The antibody fragment studied here covered a patch of short helices and loops on a CBS domain-containing protein from Lachnospiraceae, mostly near the N-terminus of the sequence shown. Every structure and every effect on binding described below came from a predictive model, not from a laboratory experiment.

Target: MNVMAMLKPKCSTTYLHDTDSLRDGLHIMHESGYSAVPVVDAEGRYVGTVKEGDFLWNMMDNGIATLDSRQVKDILKTDWNLAVTDEEGMSTLIERALSQNFVPMVDDRNCYIGIITRRDIIQNILNKRIDSRYIVLPKEAGSFQTK

Starting design: VH: QVQLQESGPGLVKPSETLSLTCTVSGGSISNALYQWGWIRQPPGKGLEWIGSIYYSGYPYYNPSLKSRVTISVDTSKNQFSLKMNSMTAADTAVYYCARLVYKKVDDDDGLHSETFDYWGQGTLVTVSS VL: QSALTQPPSVSGAPGQRVAISCTGSSANTGAYDFVHWYQQLPRTAPKLLIYGNDKRASGVPDRFSGSQSGTSASLVITGLQPEDEADYFCQSHDVKLDAEVFGTGTKVTVL

Predicted starting complex, target first:
């Protein structure tokens, strides 16, 4: 099974740098319309996924002025949206689709190369089990790339 | 309207360092949505991406040139710069600065692409003894 | 860094249709990424023509159209005009290199 066929490449996705100010990060997410995006470090390695809620709770807890003084790495939660490599099987991706809107993909150096969306995983399952000409997944409001 | 203009020497001696500056006018370089890039074109040949940078200082480089290239930003002057070490005759080219921007390619799916939407006029750099 | 392959030249008479191919690999022009096209008139900087495989940039006439299938992309000019005589470059992102890659370029000649 070739998971690379489902990959949305890094350059087509919205992602943040861990040293971005919270103001810049929120600006980028607002323009993209995404509610959660991958975060990379200076070497391009995947370090986690940040959600709009993470920005919200920082403002509630620490005040709006911290948008300019704190960085994305200061609000990032690191252990919930783990990345996969191209060696992962379909069963791993299906398990991730149960709880996550997208799965980050990395290379052998842990560098971020893109995402696989829940929609693409589900569409792949349907294509293998039933004729997809008659069943087309609905586009999800607020989803991360729904093609 | 945003405009970009390259400046720097047109002649560089072999083994020396090229230093070019791109001045941005009609808009601010300090925008988190854009990258500021350098592309070159040897006479009569195609385009080669050199690298790009966010205004925060976060750079991306062509792997084939990375060992001798540095791109930097000076937000106080609304400028970004290219330094390329160890110049040879093969580096003779027109050097362009350009803006790399997200362009939405599908409103429903939220997909974007990065394209070079504004280009400078280009400056010819000749490497000659 | 590998370049995207384009034919060196194509030609056509005014009013005719020409097509320019851009061929890469699964790492760049395949289903993973979008292909963009630039027009470079003689002695000028390149200008964005088509982005995201098939979207025309502002001010680009509808006789220019783009498409992508497999590891190949195509730029089509219908109703060829003398002012379309230029060099045309495709561009895509290479996932393995994490780099922008341009095509080898195609000169369009209007006969």
């Amino acid at each position: 099974m070739n998971v690379m066929a489902m990959l949305k490449p890094k350059c087509s996705t919205t992602y943040l740098h861990d040293t971005d100010s919270l103001r810049d990060g929120l600006h980028i997410m607002h323009e993209s319309g995404y509610s959660a995006v991958p975060v990379v470090d200076a070497e391009g390695r995947y370090v986690g996924t940040v959600k709009e809620g993470d920005f919200l709770w920082n403002m509630m807890d620490n005040g709006i002025a911290t948008l300019d003084s704190r960085q994305v790495k200061d609000i990032l939660k690191t252990d919930w949206n783990l990345a996969v490599t191209d060696e992962e099987g379909m069963s791993t991706l299906i398990e991730r689709a149960l709880s996550q809107n997208f799965v980050p993909m990395v290379d052998d150096r842990n560098c971020y190369i893109g995402i696989i969306t829940r929609r693409d995983i589900i569409q792949n399952i349907l294509n293998k089990r039933i004729d997809s000409r008659y069943i087309v997944l609905p586009k999800e409001a607020g989803s991360f790339q729904t093609k | 309207q945003v405009q970009l203009q390259e400046s720097g020497p047109g002649l560089v001696k072999p083994s020396e360092t090229l230093s070019l500056t791109c001045t941005v006018s009609g808009g601010s370089i300090s925008n988190a949505l854009y990258q500021w890039g350098w592309i070159r074109q040897p006479p009569g040949k195609g385009l080669e991406w050199i690298g790009s940078i966010y205004y925060s200082g976060y750079p991306y480089y062509n792997p084939s040139l990375k060992s001798r290239v540095t791109i930097s930003v000076d937000t106080s002057k609304n400028q970004f710069s290219l330094k390329m070490n160890s110049m040879t005759a093969a580096d003779t080219a027109v050097y362009y600065c350009a803006r790399l921007v997200y362009k939405k390619v599908d409103d429903d799916d939220g997909l974007h692409s990065e394209t070079f939407d504004y280009w400078g006029q280009g400056t010819l750099v000749t490497v000659s003894s | 860094q590998s370049a995207l392959t384009q034919p060196p030249s194509v030609s056509g008479a005014p009013g005719q249709r020409v097509a320019i191919s851009c061929t890469g690999s699964s790492a760049n022009t395949g289903a993973y990424d979008f292909v963009h096209w630039y027009q470079q008139l003689p002695r000028t900087a390149p200008k964005l023509l088509i982005y995201g495989n098939d979207k025309r940039a502002s001010g680009v006439p509808d006789r220019f159209s783009g498409s992508q299938s497999g590891t190949s992309a195509s730029l089509v000019i219908t109703g060829l005009q003398p002012e379309d005589e230029a060099d045309y470059f495709c561009q895509s992102h290479d996932v393995k290199l994490d780099a922008e890659v341009f095509g080898t370029g195609t000169k369009v000649t209007v006969l």

Numbering runs sequentially along each chain, without an antibody numbering scheme. Initially, heavy-chain CDR-H1 lay against the helix carrying target D24, I28 and E31, CDR-H2 gathered around target H17, and the light chain met target P9 to S12. Each candidate was compared with the template, the best design so far, and its mutations were kept only if it became the new template.

The first candidate carried heavy-chain G110K and E114W in CDR-H3. Its predicted affinity was higher, and it became the template. Glycine had only grazed target Y34, whereas lysine lay against G33 and Y34 and hydrogen-bonded to the G33 backbone. Tryptophan found no lasting partner. The antibody also repositioned, gaining contacts with target T14 and R119 while losing those with D41, so lysine's share of the gain was uncertain.

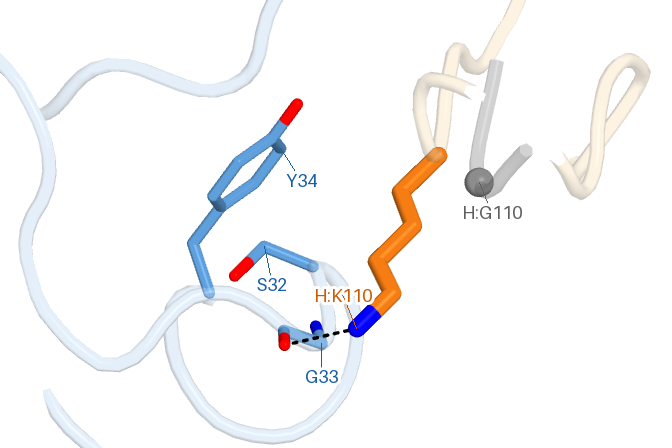
Heavy-chain G110K beside target S32, G33 and Y34, with the old side chain gray, the new one orange and target residues blue. Dashes in these pictures mark polar contacts in a single prediction; some don't hold up in repeat predictions, and the text doesn't count them.

Heavy-chain Y54G, Y60F and D109N together scored far below the template in silico. The model could not place this candidate reliably. Both CDR-H2 tyrosines had been marginal contacts, but D109 in CDR-H3 had formed a salt bridge with target K8, making the lost charge a plausible cause.

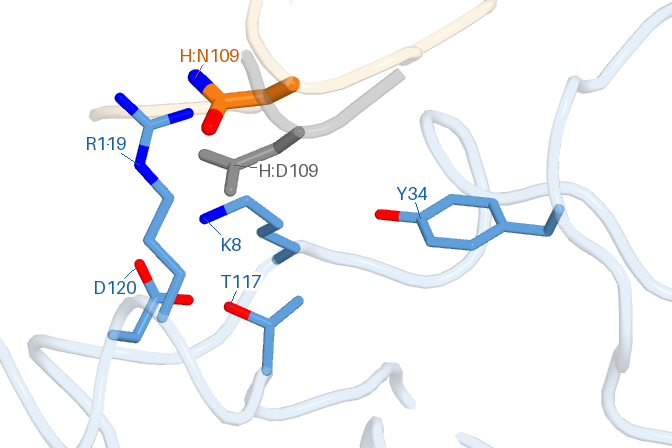
Heavy-chain D109N near target K8, Y34, R119 and D120.

With light-chain Y32F and H93G, predicted affinity was much lower, and no trustworthy binding arrangement emerged. Y32 in CDR-L1 had only skimmed target P9 and S12, while H93 in CDR-L3 had rested against C11. Glycine may have removed that support, although the mutations were not separated.

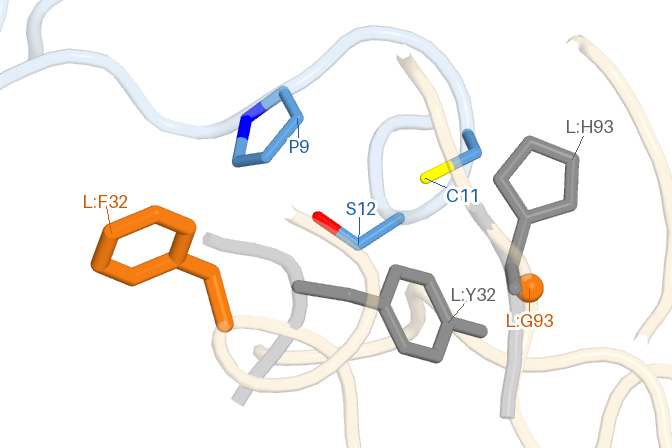
Light-chain Y32F and H93G near target P9, C11 and S12, with the candidate laid onto the template's pose.

Combining heavy-chain Y102N and K110Y with light-chain Y32V left predicted affinity about unchanged, and the template stayed. In CDR-H3, N102 lost the hydrogen bonds to target T13 and T14, while Y110 still covered G33 and Y34 without lysine's hydrogen bond. Light-chain V32 fell out of contact. A hydrogen bond regained between heavy-chain Y60 and target H17 may have offset these losses.

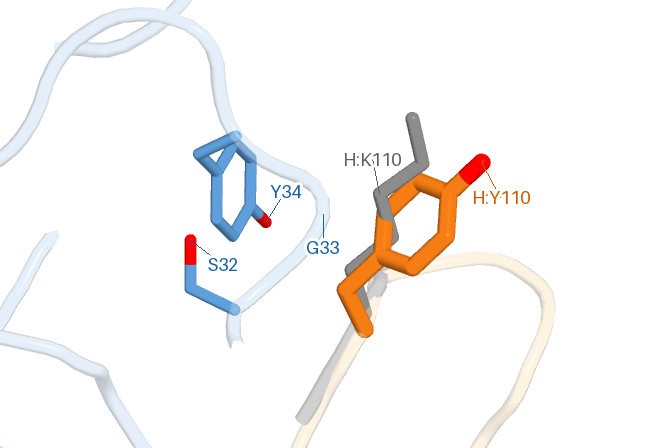
Heavy-chain K110Y beside target S32, G33 and Y34.

The candidate with heavy-chain Y54Q and H112L underperformed in silico. Glutamine brushed target H17, as tyrosine had. In CDR-H3, leucine preserved the backbone pairing with target S12 but gave up histidine's hydrogen bonds to E31 and its fit against E31 and S32, which was the likelier cost.

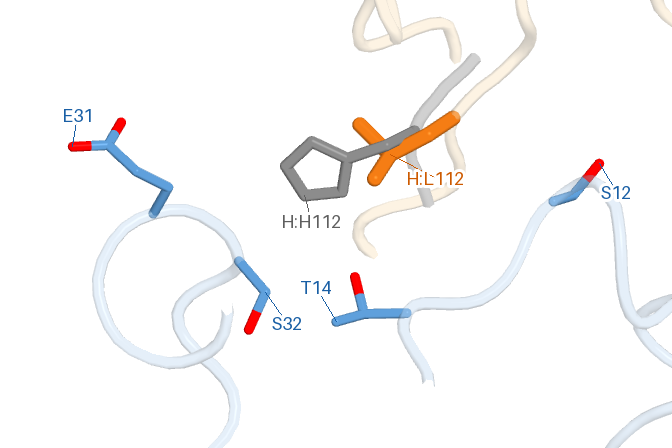
Heavy-chain H112L among target S12, T14, E31 and S32.

Heavy-chain Y54Q, paired this time with light-chain K96R, gave a higher predicted affinity and a new template. Position 54 remained peripheral, neither CDR-L3 side chain engaged the target, and heavy-chain H112 even lost a hydrogen bond to target E31. The contacts did not explain the gain, but it strengthened the suspicion that H112L had hurt the previous candidate.

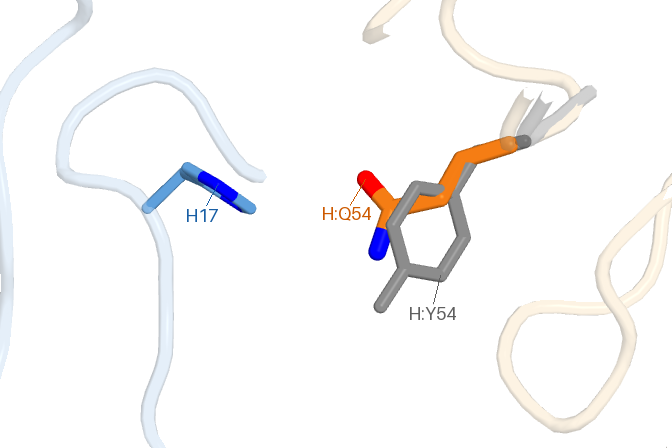
Heavy-chain Y54Q near target H17.

Heavy-chain Y34L in CDR-H1 and light-chain E100A in CDR-L3 outperformed the template in silico and were carried forward. Neither position held a persistent target contact before or after, and contacts with target H27 and the T14 backbone were lost elsewhere. Any benefit was presumably indirect.

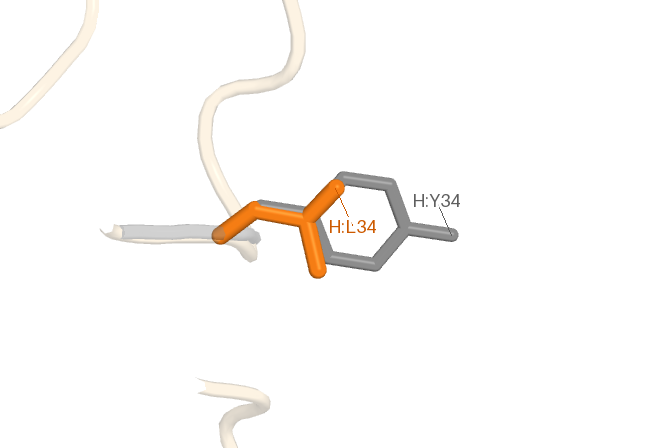
Heavy-chain Y34L, with no target residue close enough to be drawn.

Predicted affinity was far lower with heavy-chain A32I and L33Y, and the candidate's position on the target was uncertain. Alanine had sat against target D24 and I28, and leucine against I28 and E31. Enlarging both CDR-H1 side chains may have crowded this helix face.

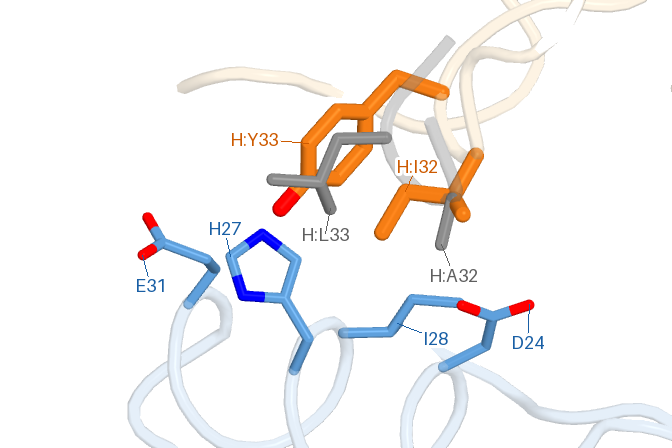
Heavy-chain A32I and L33Y facing target D24, H27, I28 and E31.

Heavy-chain H112F with light-chain D33N scored level with the template in silico and was set aside. Unlike leucine, phenylalanine stayed against target E31 and S32, despite losing the hydrogen bond to the E31 backbone, suggesting that a flat ring suited this spot. In CDR-L1, N33 let go of target C11, while neighbouring Y32 picked up K8, P9 and S12.

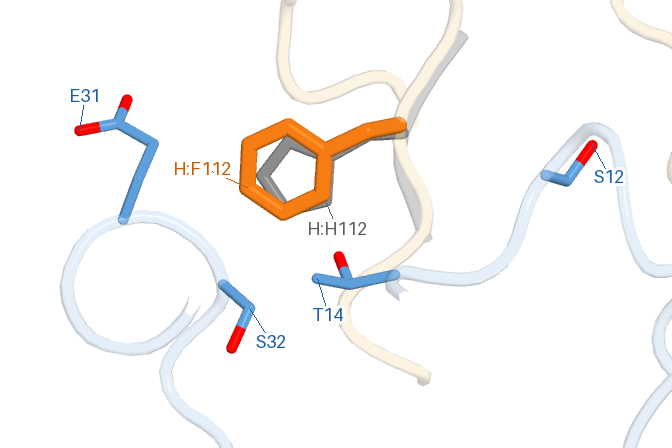
Heavy-chain H112F among target S12, T14, E31 and S32.

The CDR-H3 pair, heavy-chain Y102R and T115V, scored above the template in silico and replaced it. Arginine kept tyrosine's hydrogen bond to target T14 and now leaned on T14 instead of E31. Its positive charge may have suited that nearby glutamate. Position 115 stayed clear of the target, while heavy-chain Q54 gained a hydrogen bond to target H17.

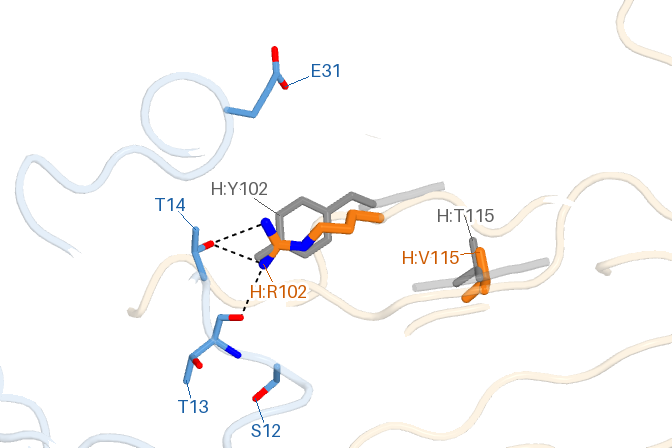
Heavy-chain Y102R near target S12, T13, T14 and E31.

Heavy-chain L33I and D108Q made no appreciable difference to predicted affinity, so the template stood. Isoleucine added target H27 to leucine's contacts with I28 and E31. In CDR-H3, glutamine remained against target R119 but could not keep aspartate's salt bridge. Either both changes were minor or they cancelled.

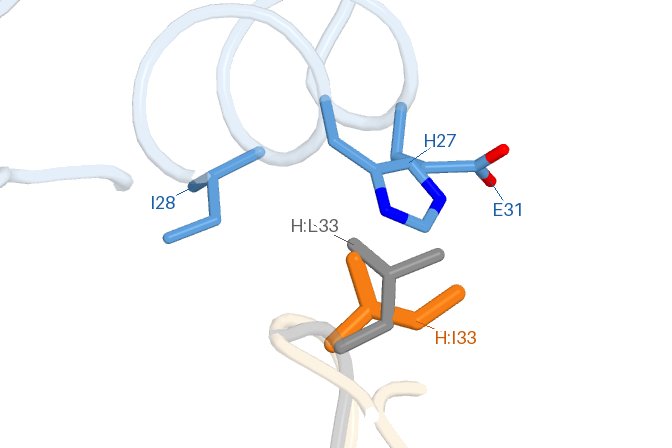
Heavy-chain L33I facing target H27, I28 and E31.

A candidate bearing heavy-chain Y58E and D109S plus light-chain N28Y underperformed by a wide margin in silico. In CDR-H2, glutamate hydrogen-bonded to target H17 but lost tyrosine's snug contact with H17 and A42. Serine kept the backbone bond to target Y34 but lost K8, and the CDR-L1 position stayed out of contact. The antibody moved, breaking hydrogen bonds to target Y15 and D24. Removing D109 had again accompanied a large drop, though again with other mutations.

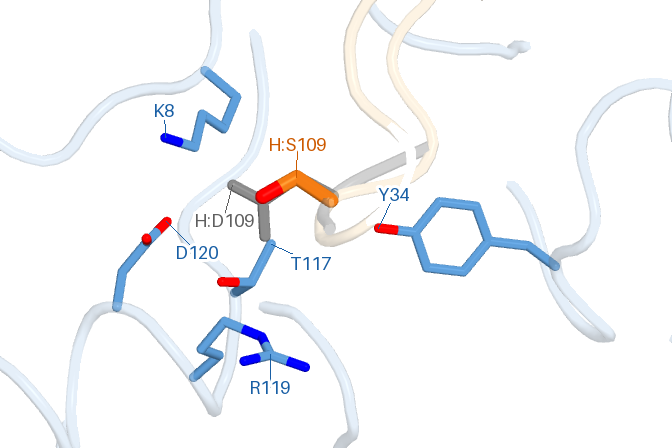
Heavy-chain D109S near target K8, Y34, R119 and D120.

For heavy-chain R102N and L111G, predicted affinity was lower. Asparagine no longer reached target T14, glycine left little of leucine's contact with K8 and S12, and heavy-chain D108 came away from target R119. Since N102 had been tolerated in an earlier template, the stripped leucine was a reasonable suspect, but losing arginine could also have mattered.

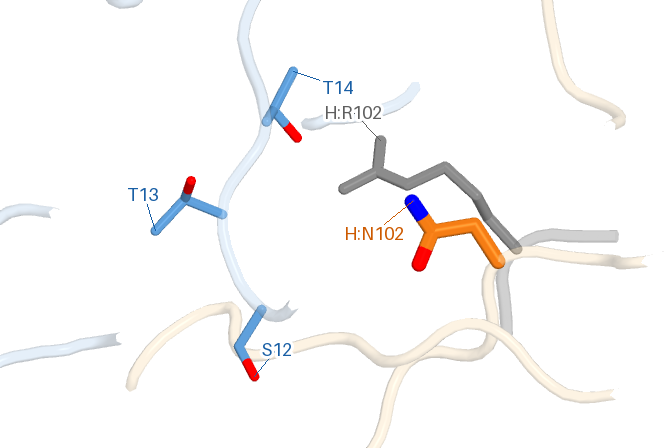
Heavy-chain R102N near target S12, T13 and T14.

Heavy-chain D108Y, K110Y and W114S scored below the template in silico. Y108 traded the salt bridge with target R119 for a backbone hydrogen bond, Y110 covered G33 and Y34 much as lysine had, and S114 lost a faint contact with C11. Both the lost bridge and K110Y had appeared in neutral candidates, so no single cause stood out.

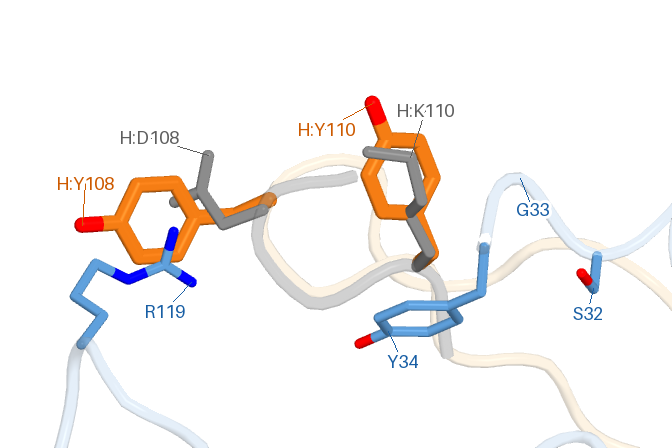
Heavy-chain D108Y and K110Y near target G33, Y34 and R119.

Heavy-chain Y58I with light-chain F34Y and D98N outperformed the template in silico and took its place. Isoleucine stayed against target H17 but released A42. Light-chain Y34 in CDR-L1 remained marginal, and N98 in CDR-L3 surrendered the salt bridge to target K10. The antibody resettled, losing hydrogen bonds to target Y15 and H17 while light-chain V95 met C11. With so much lost, the contacts explained the gain poorly.

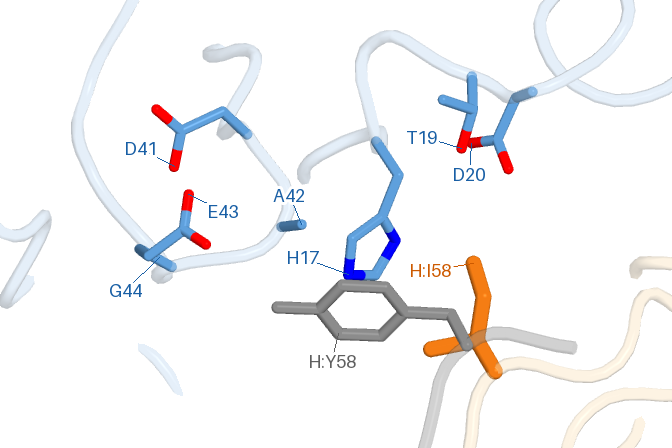
Heavy-chain Y58I near target H17, D41 and A42.

That candidate was the best overall, with a confidently modelled interface and a predicted affinity far higher than at the start. It retained heavy-chain Y34L, Y54Q, Y58I, Y102R, G110K, E114W and T115V, and light-chain F34Y, K96R, D98N and E100A.

Final design: VH: QVQLQESGPGLVKPSETLSLTCTVSGGSISNALLQWGWIRQPPGKGLEWIGSIQYSGIPYYNPSLKSRVTISVDTSKNQFSLKMNSMTAADTAVYYCARLVRKKVDDDDKLHSWVFDYWGQGTLVTVSS VL: QSALTQPPSVSGAPGQRVAISCTGSSANTGAYDYVHWYQQLPRTAPKLLIYGNDKRASGVPDRFSGSQSGTSASLVITGLQPEDEADYFCQSHDVRLNAAVFGTGTKVTVL

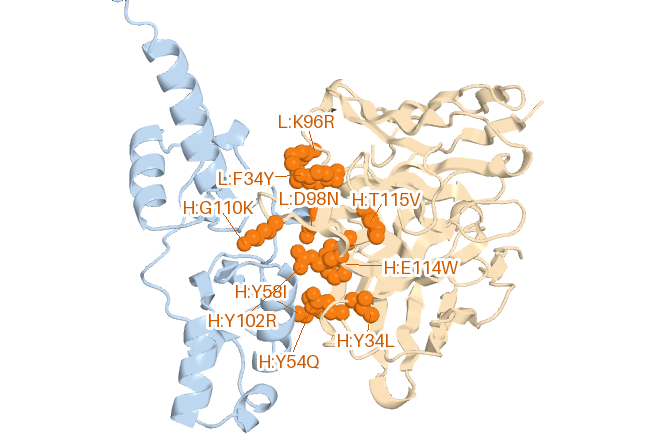
The final complex, with the target pale blue, the binder pale orange and side chains that differ from the start as orange spheres.

Although mutations were never tested singly, the predictions favored an interface centred on heavy-chain CDR-H3. They favored arginine at 102, bonding to target T14 and finally E31; aspartate at 109, pairing with target K8 despite nearby D120; a large side chain at 110 over target G33 and Y34; leucine at 111 against target K8 and S12; and a flat ring at 112 beside target S32. Heavy-chain 108 met target R119 with aspartate, though glutamine seemed tolerable.

Around that core, the predictions favored small heavy-chain A32 and an aliphatic residue at 33 against target I28, heavy-chain Y55 bonding to target D24, a hydrophobic heavy-chain 58 against target H17, and light-chain D33, H93 and V95 around target C11. They argued against neutralizing heavy-chain D109, enlarging heavy-chain 32 and 33 together, or cutting heavy-chain L111 or light-chain H93 back to glycine.